Scientist: A tryptophan stands out in the largely helical site on our target, a B12-binding domain-containing protein from Bacillota.

The target sequence is: MTREELLKAIITELQKGKIKDFNEHVQEALREQIPATVLLNDAFLVAMQNVADKWSQGKAFIPEVLIAAGCLNSGLD

The starting antibody Fv is: VH: QVQLVQSGGGVVQPGRSLKLSCLASGYSFGFYFLNWVKQRPGRGLEWIGRIYPRRGIIHYNQDFKDRFTISRDKSKNTLYLQMNSLRPEDTAVYYCARGLFPMLNDWGQGTLVTVSS VL: DIQMTQSPSTLSASVGDRVTITCKASENIQLALSWYQQKPGKAPKLLIYGATFLRTGVPSRFSGSGSGTDFTLTISSLQPDDFATYYCGQLINPDATFGQGTKVEVK

The two are predicted to dock like this:
């Protein structure tokens, strides 16, 4: 998986609350020596901004929002 | 460190106006919402409204919509609550709170407003 | 608006007791329930989000359960630091709403 594909997968998994896949791909990113600051700024913040935007517009379903919040707490640890 | 430092409270006469401030500092994530919460002495928590700073979207509790206005100054990183036509029942501690949308993660210290003659 | 009803309003307990506080939502809010602790003169603190997830730093004696409309906060063995007022709240509806609070006090 390319660096770009891995970051895109992490974004998608965080937005959809796929905790196991998210954690696995975060660990793979760290093994690929992607800096923690890149993960935070280019994947985590982007994903959470997208979820918050959808919720502010009434578009996000509540289970997805809760799972995304849980994934963010897990990934920040 | 997230910090919400509140100011602007005090004692005012009925019918007057007051503007509360909440200075936010620390990491700023574009997905957080800023909220105002009222707590009358010896009573529970009552949500006033929130702003989504990224899009400028504001939602109000309808009980407060007529007299209270939420605004922000992006350059000063400050949230405001404008309270007009104050009544004795507006006597309360007012909290600002920053939240990831399903929860209120961080709270300011509270600002006491007392409305009496 | 979604109404949040807590019970009991006041609960007298001793250190070591198992304490249970309930919260009922007037509509299905799925898992979108948070619990807050407040001590006199202090701002509320978030304890639990998503009905069951403990915030980092919250003691493991606190737990949350439930989904839909019926939710429970449990303190497995009450400690002196746990005497406080507890609020449930939901923020997924455009208008956020809180329960009226449950005061846990010394028996």
């Amino acid at each position: 998986m390319t660096r770009e594909e891995l970051l895109k997968a992490i974004i998608t998994e965080l937005q959809k609350g796929k905790i196991k896949d998210f954690n696995e791909h975060v660990q793979e990113a760290l093994r690929e020596q992607i800096p923690a600051t890149v993960l935070l700024n280019d994947a985590f913040l982007v994903a959470m901004q997208n979820v918050a935007d959808k919720w502010s517009q009434g578009k996000a379903f509540i289970p997805e929002v809760l799972i995304a919040a849980g994934c963010l707490n897990s990934g920040l640890d | 460190q997230v910090q919400l430092v509140q100011s602007g409270g005090g004692v005012v006469q009925p019918g007057r106006s007051l503007k509360l401030s909440c200075l936010a500092s620390g990491y700023s994530f574009g997905f957080y919402f800023l909220n105002w919460v009222k707590q009358r002495p010896g009573r529970g928590l009552e949500w006033i409204g929130r702003i989504y700073p990224r899009r400028g979207i504001i939602h109000y509790n309808q009980d407060f919509k007529d007299r209270f206005t939420i605004s922000r100054d992006k350059s000063k990183n400050t949230l405001y609550l404008q309270m007009n036509s104050l009544r004795p029942e507006d006597t309360a501690v007012y909290y600002c709170a920053r939240g990831l949308f399903p929860m209120l993660n961080d709270w300011g210290q509270g600002t006491l407003v007392t409305v009496s003659s | 608006d979604i109404q949040m009803t807590q019970s009991p309003s006041t609960l007298s307990a001793s250190v070591g007791d198992r304490v249970t506080i309930t919260c009922k939502a007037s509509e299905n809010i799925q898992l979108a329930l948070s619990w807050y602790q407040q001590k006199p003169g202090k701002a509320p603190k978030l304890l639990i989000y998503g009905a069951t997830f403990l915030r980092t730093g919250v003691p493991s004696r606190f737990s949350g359960s439930g989904s839909g409309t019926d939710f429970t906060l449990t303190i497995s063995s009450l400690q002196p630091d746990d005497f406080a007022t507890y609020y449930c709240g939901q923020l997924i509806n455009p208008d956020a709403t809180f329960g009226q609070g449950t005061k846990v006090e010394v028996k």

Colleague: All effects on binding are estimated from modeled structures, with no experimental test. Numbering is sequential along each chain, and residues without a heavy-chain or light-chain label, like that tryptophan, Trp55, are the target's.

Scientist: What do heavy-chain Phe29Leu, Tyr52Gly and Leu100Tyr do?

Colleague: They are predicted to diminish binding, and no reliable pose emerges. Glycine removes the CDR-H2 ring that lies against Ala52 and Ser56 and hydrogen-bonds to Asp53, a plausible cost.

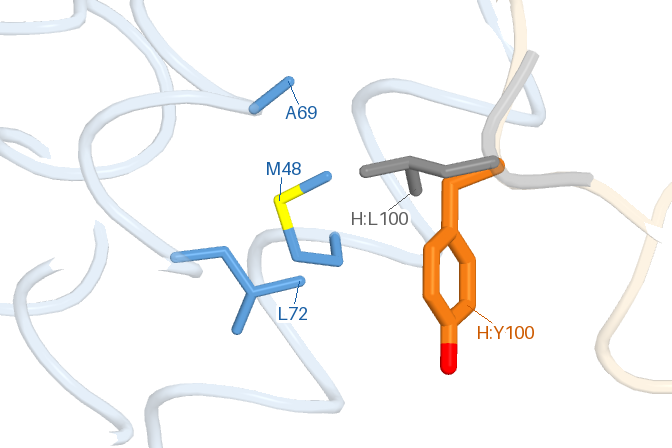
Heavy-chain Leu100Tyr is overlaid on the earlier pose, old side chain gray and new orange, with target Met48, Ala69 and Leu72 in blue. Here and below, any dashes link polar atoms that lie close in one sampled model; only those that persist from model to model count as bonds in the text.

Scientist: And heavy-chain Tyr52Ile and Phe101Trp with light-chain Ile92Tyr?

Colleague: They are predicted to be tolerated, without gain, so the baseline stays. Isoleucine gives up hydrogen bonding to Asp53, while both new aromatics reach Phe61, perhaps compensating.

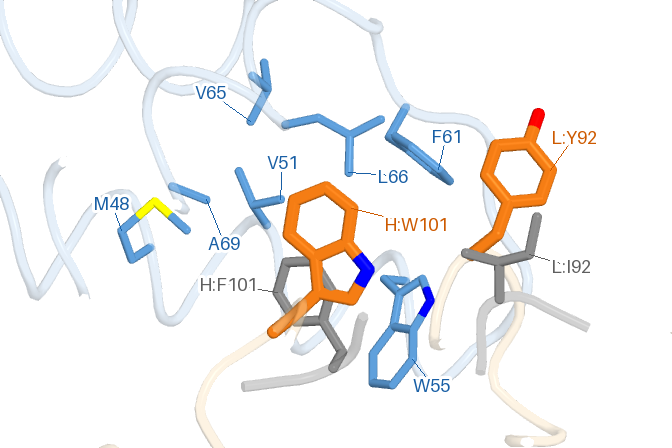
Heavy-chain Phe101Trp and light-chain Ile92Tyr appear with target Trp55, Phe61 and Leu66.

Scientist: What about heavy-chain Tyr52Arg and Arg54Tyr?

Colleague: That mutant is less likely to bind, by the model. Its placement is uncertain, but the swap removes the arginine that pairs with Asp53 and hydrogen-bonds to Gln49. Moving the charge along CDR-H2 apparently cannot replace that arrangement.

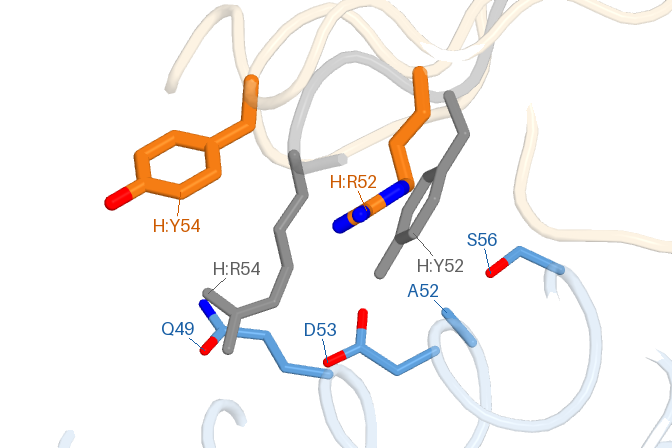
Heavy-chain Tyr52Arg and Arg54Tyr are overlaid on the earlier pose near target Gln49 and Asp53.

Scientist: Heavy-chain Leu100Met with light-chain Gln30Ile?

Colleague: The pair is predicted to be damaging. The original CDR-H3 leucine only grazes Met48, Ala69 and Leu72, and the CDR-L1 glutamine rests on Pro63. Without a dependable mutant pose, the cause is unclear.

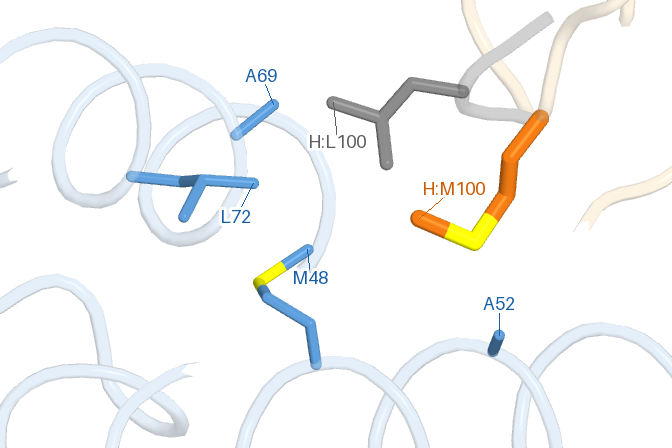
Heavy-chain Leu100Met is overlaid on the earlier pose near target Met48, Ala69 and Leu72.

Scientist: Suppose heavy-chain Leu100Met comes with heavy-chain Ile57Val instead?

Colleague: This too is predicted to bind worse, with unresolved geometry. Valine shortens a side chain touching Ser56. The shared, more flexible methionine is a suspect, though it is never tested alone.

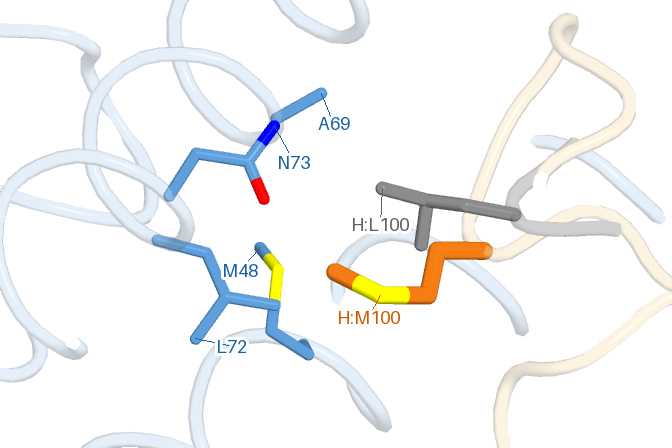
Heavy-chain Leu100Met appears with target Met48, Ala69, Leu72 and Asn73.

Scientist: How do heavy-chain Phe101Leu and light-chain Leu31Ile fare?

Colleague: They are predicted to boost binding, and both enter the baseline. The CDR-H3 leucine keeps phenylalanine's contacts with Met48, Val51, Ala52 and Trp55, trading Val65 for Phe61 and Leu66. In CDR-L1, isoleucine settles against Glu64 and Ile67, where leucine merely brushed Leu66. Either could improve the nonpolar fit.

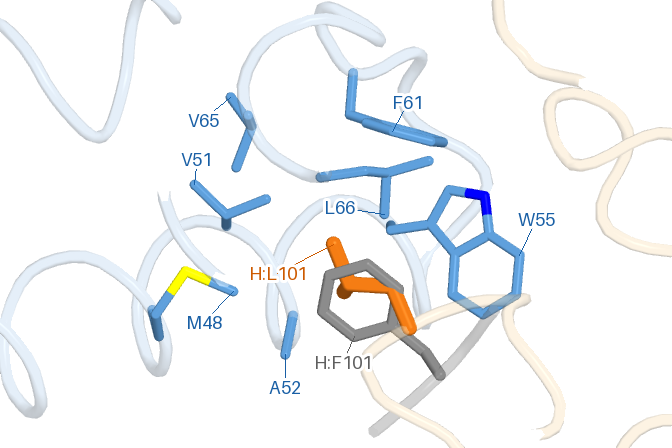
Heavy-chain Phe101Leu appears with target Met48, Trp55, Phe61 and Leu66.

Scientist: What about light-chain Gly50Met, Phe53Met and Leu91Phe?

Colleague: They are predicted to be severely damaging, leaving no trustworthy pose. The CDR-L2 glycine and phenylalanine lie by Ile67, and the CDR-L3 leucine meets Leu66. Enlarging the glycine and leucine may crowd that helix.

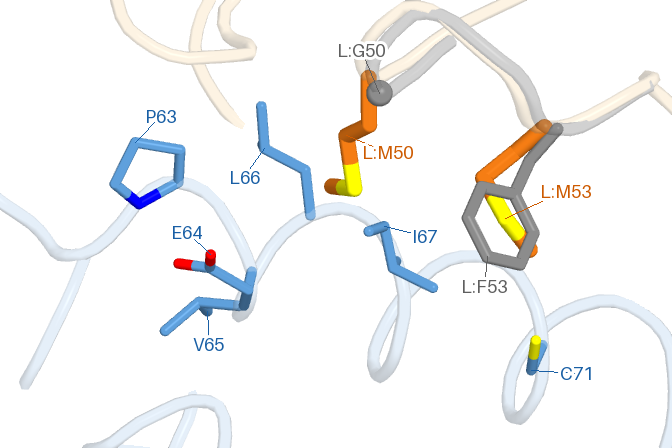
Light-chain Gly50Met and Phe53Met are overlaid on the earlier pose near target Leu66 and Ile67.

Scientist: Heavy-chain Phe31Ile and Pro102Val, plus light-chain Gln30Leu?

Colleague: The model makes this mutant less likely to bind. Isoleucine loses Leu45, and valine touches Leu66 instead of proline's partners, Trp55 and Phe61. The new leucine keeps Pro63, but heavy-chain Leu101 leaves Phe61 and Leu66, suggesting a poorer CDR-H3 fit.

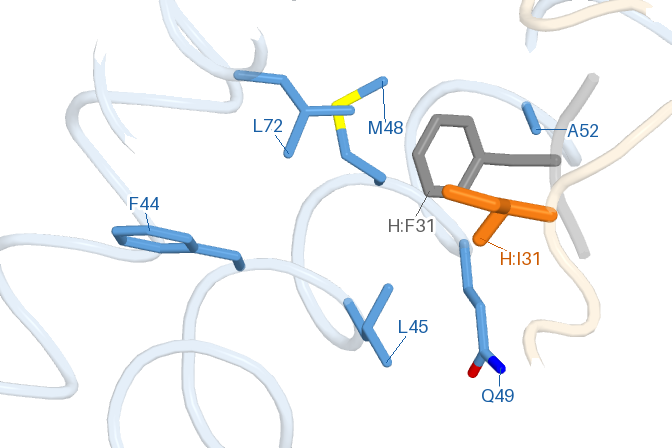
Heavy-chain Phe31Ile appears with target Leu45, Met48 and Gln49.

Scientist: And heavy-chain Tyr52His with light-chain Tyr49Gly?

Colleague: They are predicted to diminish binding sharply, and the complex cannot be placed reliably. Glycine strips away a framework ring covering Leu66, Ile67 and Gly70, while the shorter histidine may miss tyrosine's hydrogen bond to Asp53.

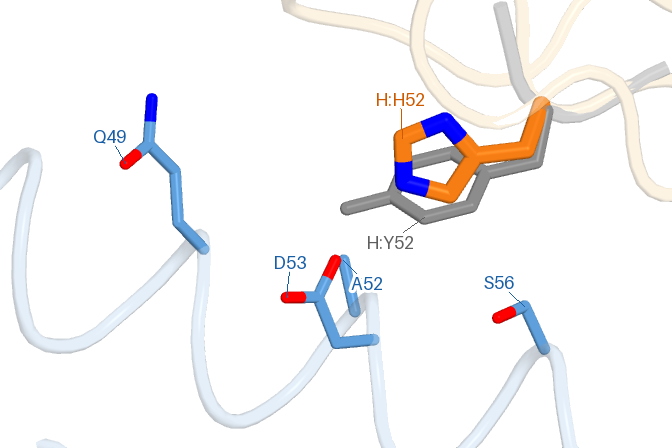
Heavy-chain Tyr52His is overlaid on the earlier pose near target Asp53 and Ser56.

Scientist: What happens with heavy-chain Phe31Pro and Leu101Trp?

Colleague: The mutant is predicted to bind worse. Proline retains phenylalanine's partners, but tryptophan loses leucine's contacts with Met48, Ala52 and Leu66. Its bulk may suit this patch about as well as the original phenylalanine, yet less well than leucine.

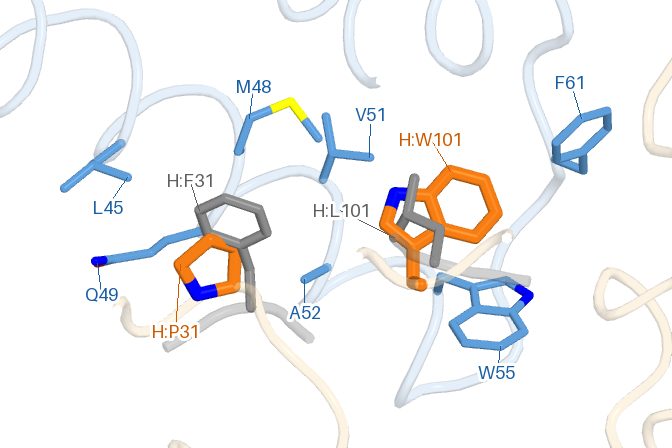
Heavy-chain Leu101Trp and Phe31Pro appear with target Met48, Trp55 and Phe61.

Scientist: Heavy-chain Arg55Asn and Pro102Thr, with light-chain Ile92Tyr?

Colleague: Together they are predicted to be advantageous, and all carry forward. Asparagine exchanges a salt bridge with Asp53 for a hydrogen bond to Ser56, and threonine keeps Trp55 and Phe61. Where isoleucine made only glancing contact, the CDR-L3 tyrosine lies against Phe61 and Pro63 and hydrogen-bonds to the Phe61 backbone. A ring with a polar tip seems apt there, though the credit cannot be divided.

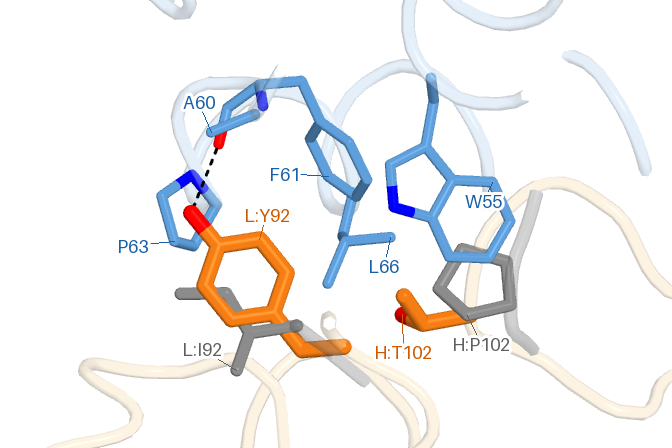
Heavy-chain Pro102Thr and light-chain Ile92Tyr appear with target Trp55, Phe61 and Pro63.

Scientist: How about heavy-chain Phe29Met, Tyr52Glu and Leu100Tyr?

Colleague: This mutant is far less likely to bind, by the model. The pose shifts, and methionine loses Leu45 and Leu76. Although the new tyrosine hydrogen-bonds to Asn73, glutamate puts a negative charge beside Asp53, probably replacing a hydrogen bond with repulsion.

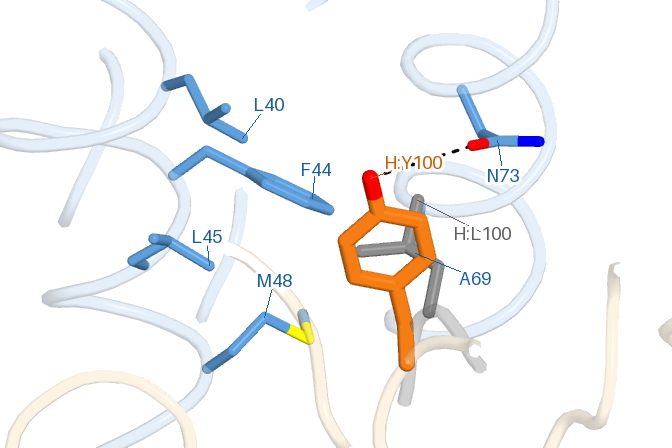
Heavy-chain Leu100Tyr appears near target Phe44, Ala69 and Asn73, with the old binder overlaid on the new pose.

Scientist: Heavy-chain Phe29Leu and Ile57Thr, plus light-chain Ile31Leu?

Colleague: They are predicted to diminish binding. These positions lose Leu45, Gln57 and Ile67, respectively, suggesting that side-chain size and branching matter across the site.

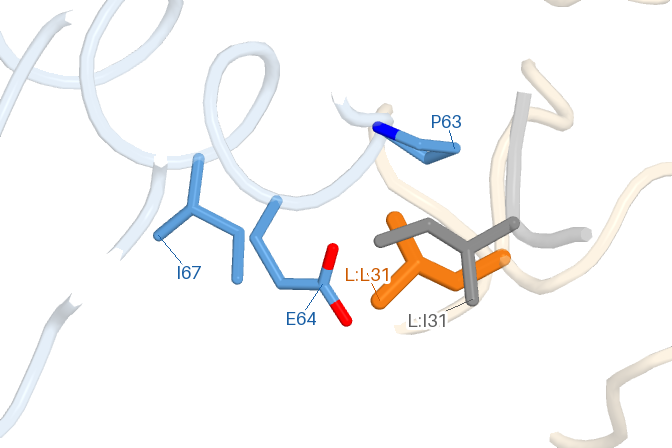
Light-chain Ile31Leu appears with target Pro63, Glu64 and Ile67.

Scientist: And heavy-chain Phe29Gln with light-chain Ala32Leu?

Colleague: That combination is predicted to be damaging. Polar glutamine only skims Leu45 and Leu76, which phenylalanine covered. Leucine reaches Phe61 and Pro63 more fully than alanine, but neighboring light-chain Ile31 loses Glu64.

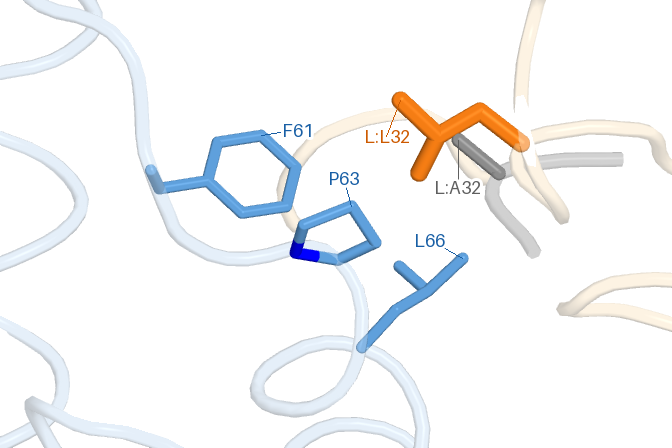
Light-chain Ala32Leu appears with target Phe61, Pro63 and Leu66.

Scientist: What do heavy-chain Phe29Ile, Asn55Gly and Leu101Lys do?

Colleague: The mutant is predicted to bind much worse, with no credible pose. Glycine cannot make asparagine's side-chain bond to Ser56, and lysine would bring charge among Met48, Val51, Phe61 and Leu66, where shedding its water is probably costly.

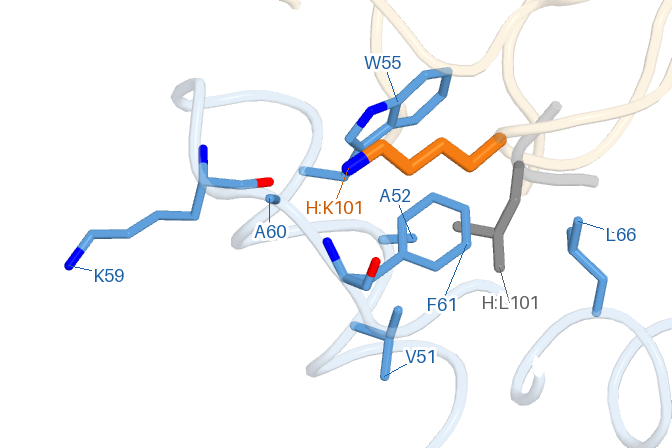
Heavy-chain Leu101Lys is overlaid on the earlier pose near target Val51, Trp55 and Phe61.

Scientist: Heavy-chain Leu100Lys, with light-chain Ile31Met and Tyr92Asp?

Colleague: They are predicted to diminish binding greatly. The pose moves, and lysine leaves Met48 and Ala69 for a salt bridge with Asp77. Methionine retains only Glu64, while aspartate loses Phe61 and Pro63. The new charge pair apparently cannot repay the lost packing.

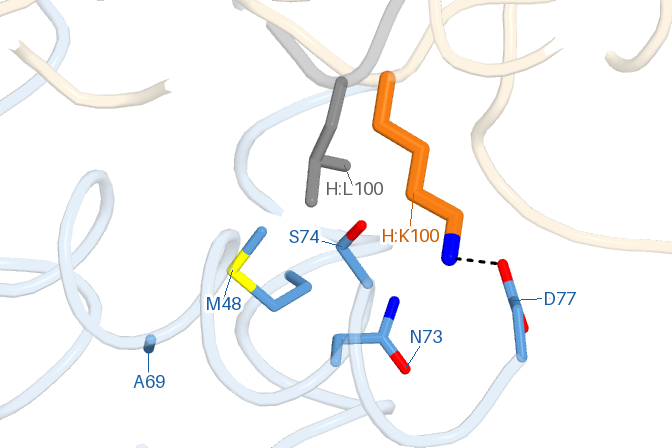
Heavy-chain Leu100Lys appears with target Met48, Ala69 and Asp77.

Scientist: What about heavy-chain Gly30Thr, Phe31Ile and Asn105Leu?

Colleague: This mutant is predicted to bind better and becomes the baseline. Threonine brushes Gln49, leucine rests on Asn73 where asparagine scarcely reached, and heavy-chain Arg98 gains a salt bridge with Asp77. Isoleucine keeps Met48 and Gln49 but drops Leu45 and Leu76. It also appears in an earlier losing mutant, so it may simply be a passenger.

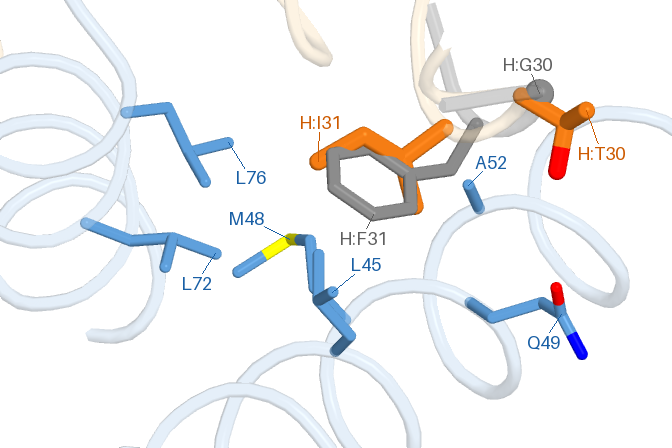
Heavy-chain Phe31Ile and Gly30Thr appear with target Leu45, Met48 and Gln49.

Scientist: And heavy-chain Arg54Lys with light-chain Gln30Asp and Ala32Leu?

Colleague: By the model, that mutant is less likely to bind. Lysine preserves the Asp53 salt bridge but loses arginine's hydrogen bond to Gln49, and aspartate stays on Pro63. Leucine adds Phe61 and Leu66, yet light-chain Ile31 loses Pro63 and Glu64, suggesting crowding.

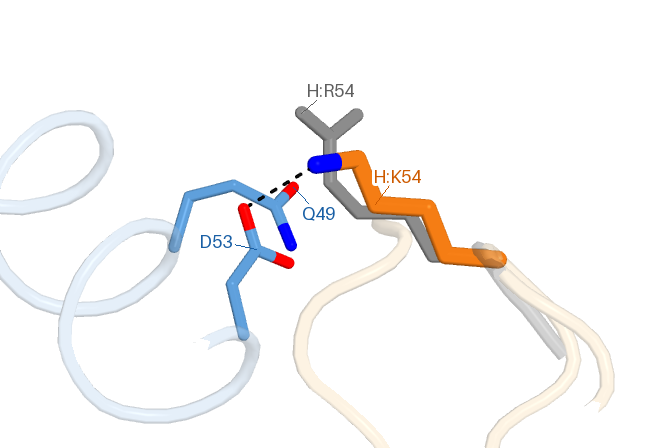
Heavy-chain Arg54Lys appears with target Gln49 and Asp53.

Scientist: Which design comes out best overall?

Colleague: The current baseline, predicted to bind far better than the start, with a confidently modeled interface. It carries heavy-chain Gly30Thr, Phe31Ile, Arg55Asn, Phe101Leu, Pro102Thr and Asn105Leu, plus light-chain Leu31Ile and Ile92Tyr.

Its sequence is: VH: QVQLVQSGGGVVQPGRSLKLSCLASGYSFTIYFLNWVKQRPGRGLEWIGRIYPRNGIIHYNQDFKDRFTISRDKSKNTLYLQMNSLRPEDTAVYYCARGLLTMLLDWGQGTLVTVSS VL: DIQMTQSPSTLSASVGDRVTITCKASENIQIALSWYQQKPGKAPKLLIYGATFLRTGVPSRFSGSGSGTDFTLTISSLQPDDFATYYCGQLYNPDATFGQGTKVEVK

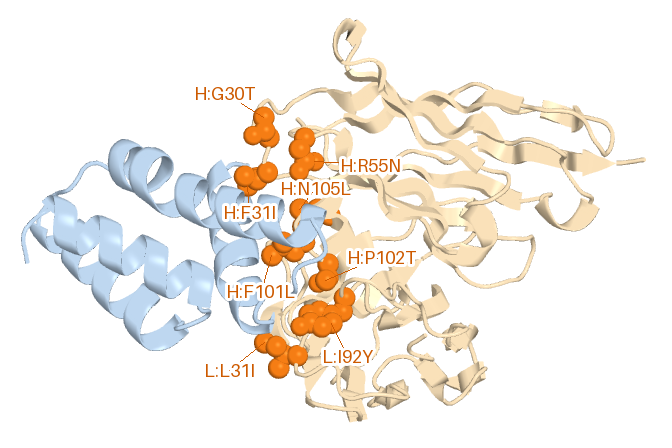
The final complex shows the target in pale blue and the binder in pale orange, with substituted side chains as orange spheres.

Scientist: So what does this target want from a binder?

Colleague: The substitutions come in groups, so individual preferences are inferences. The predictions favor leucines at heavy-chain 100 and 101 against the nonpolar patch around Met48 and Trp55, and heavy-chain Phe29 over Leu45 and Leu76. They favor light-chain Tyr92 at Phe61, with light-chain Ile31 and Tyr49 along the helix bearing Leu66 and Ile67. Around Gln49, Asp53 and Ser56, they prefer the hydrogen bonding of heavy-chain Tyr52, Arg54 and Asn55. They disfavor charge in the nonpolar patch, an acid beside Asp53, and extra bulk at light-chain 32 or 50.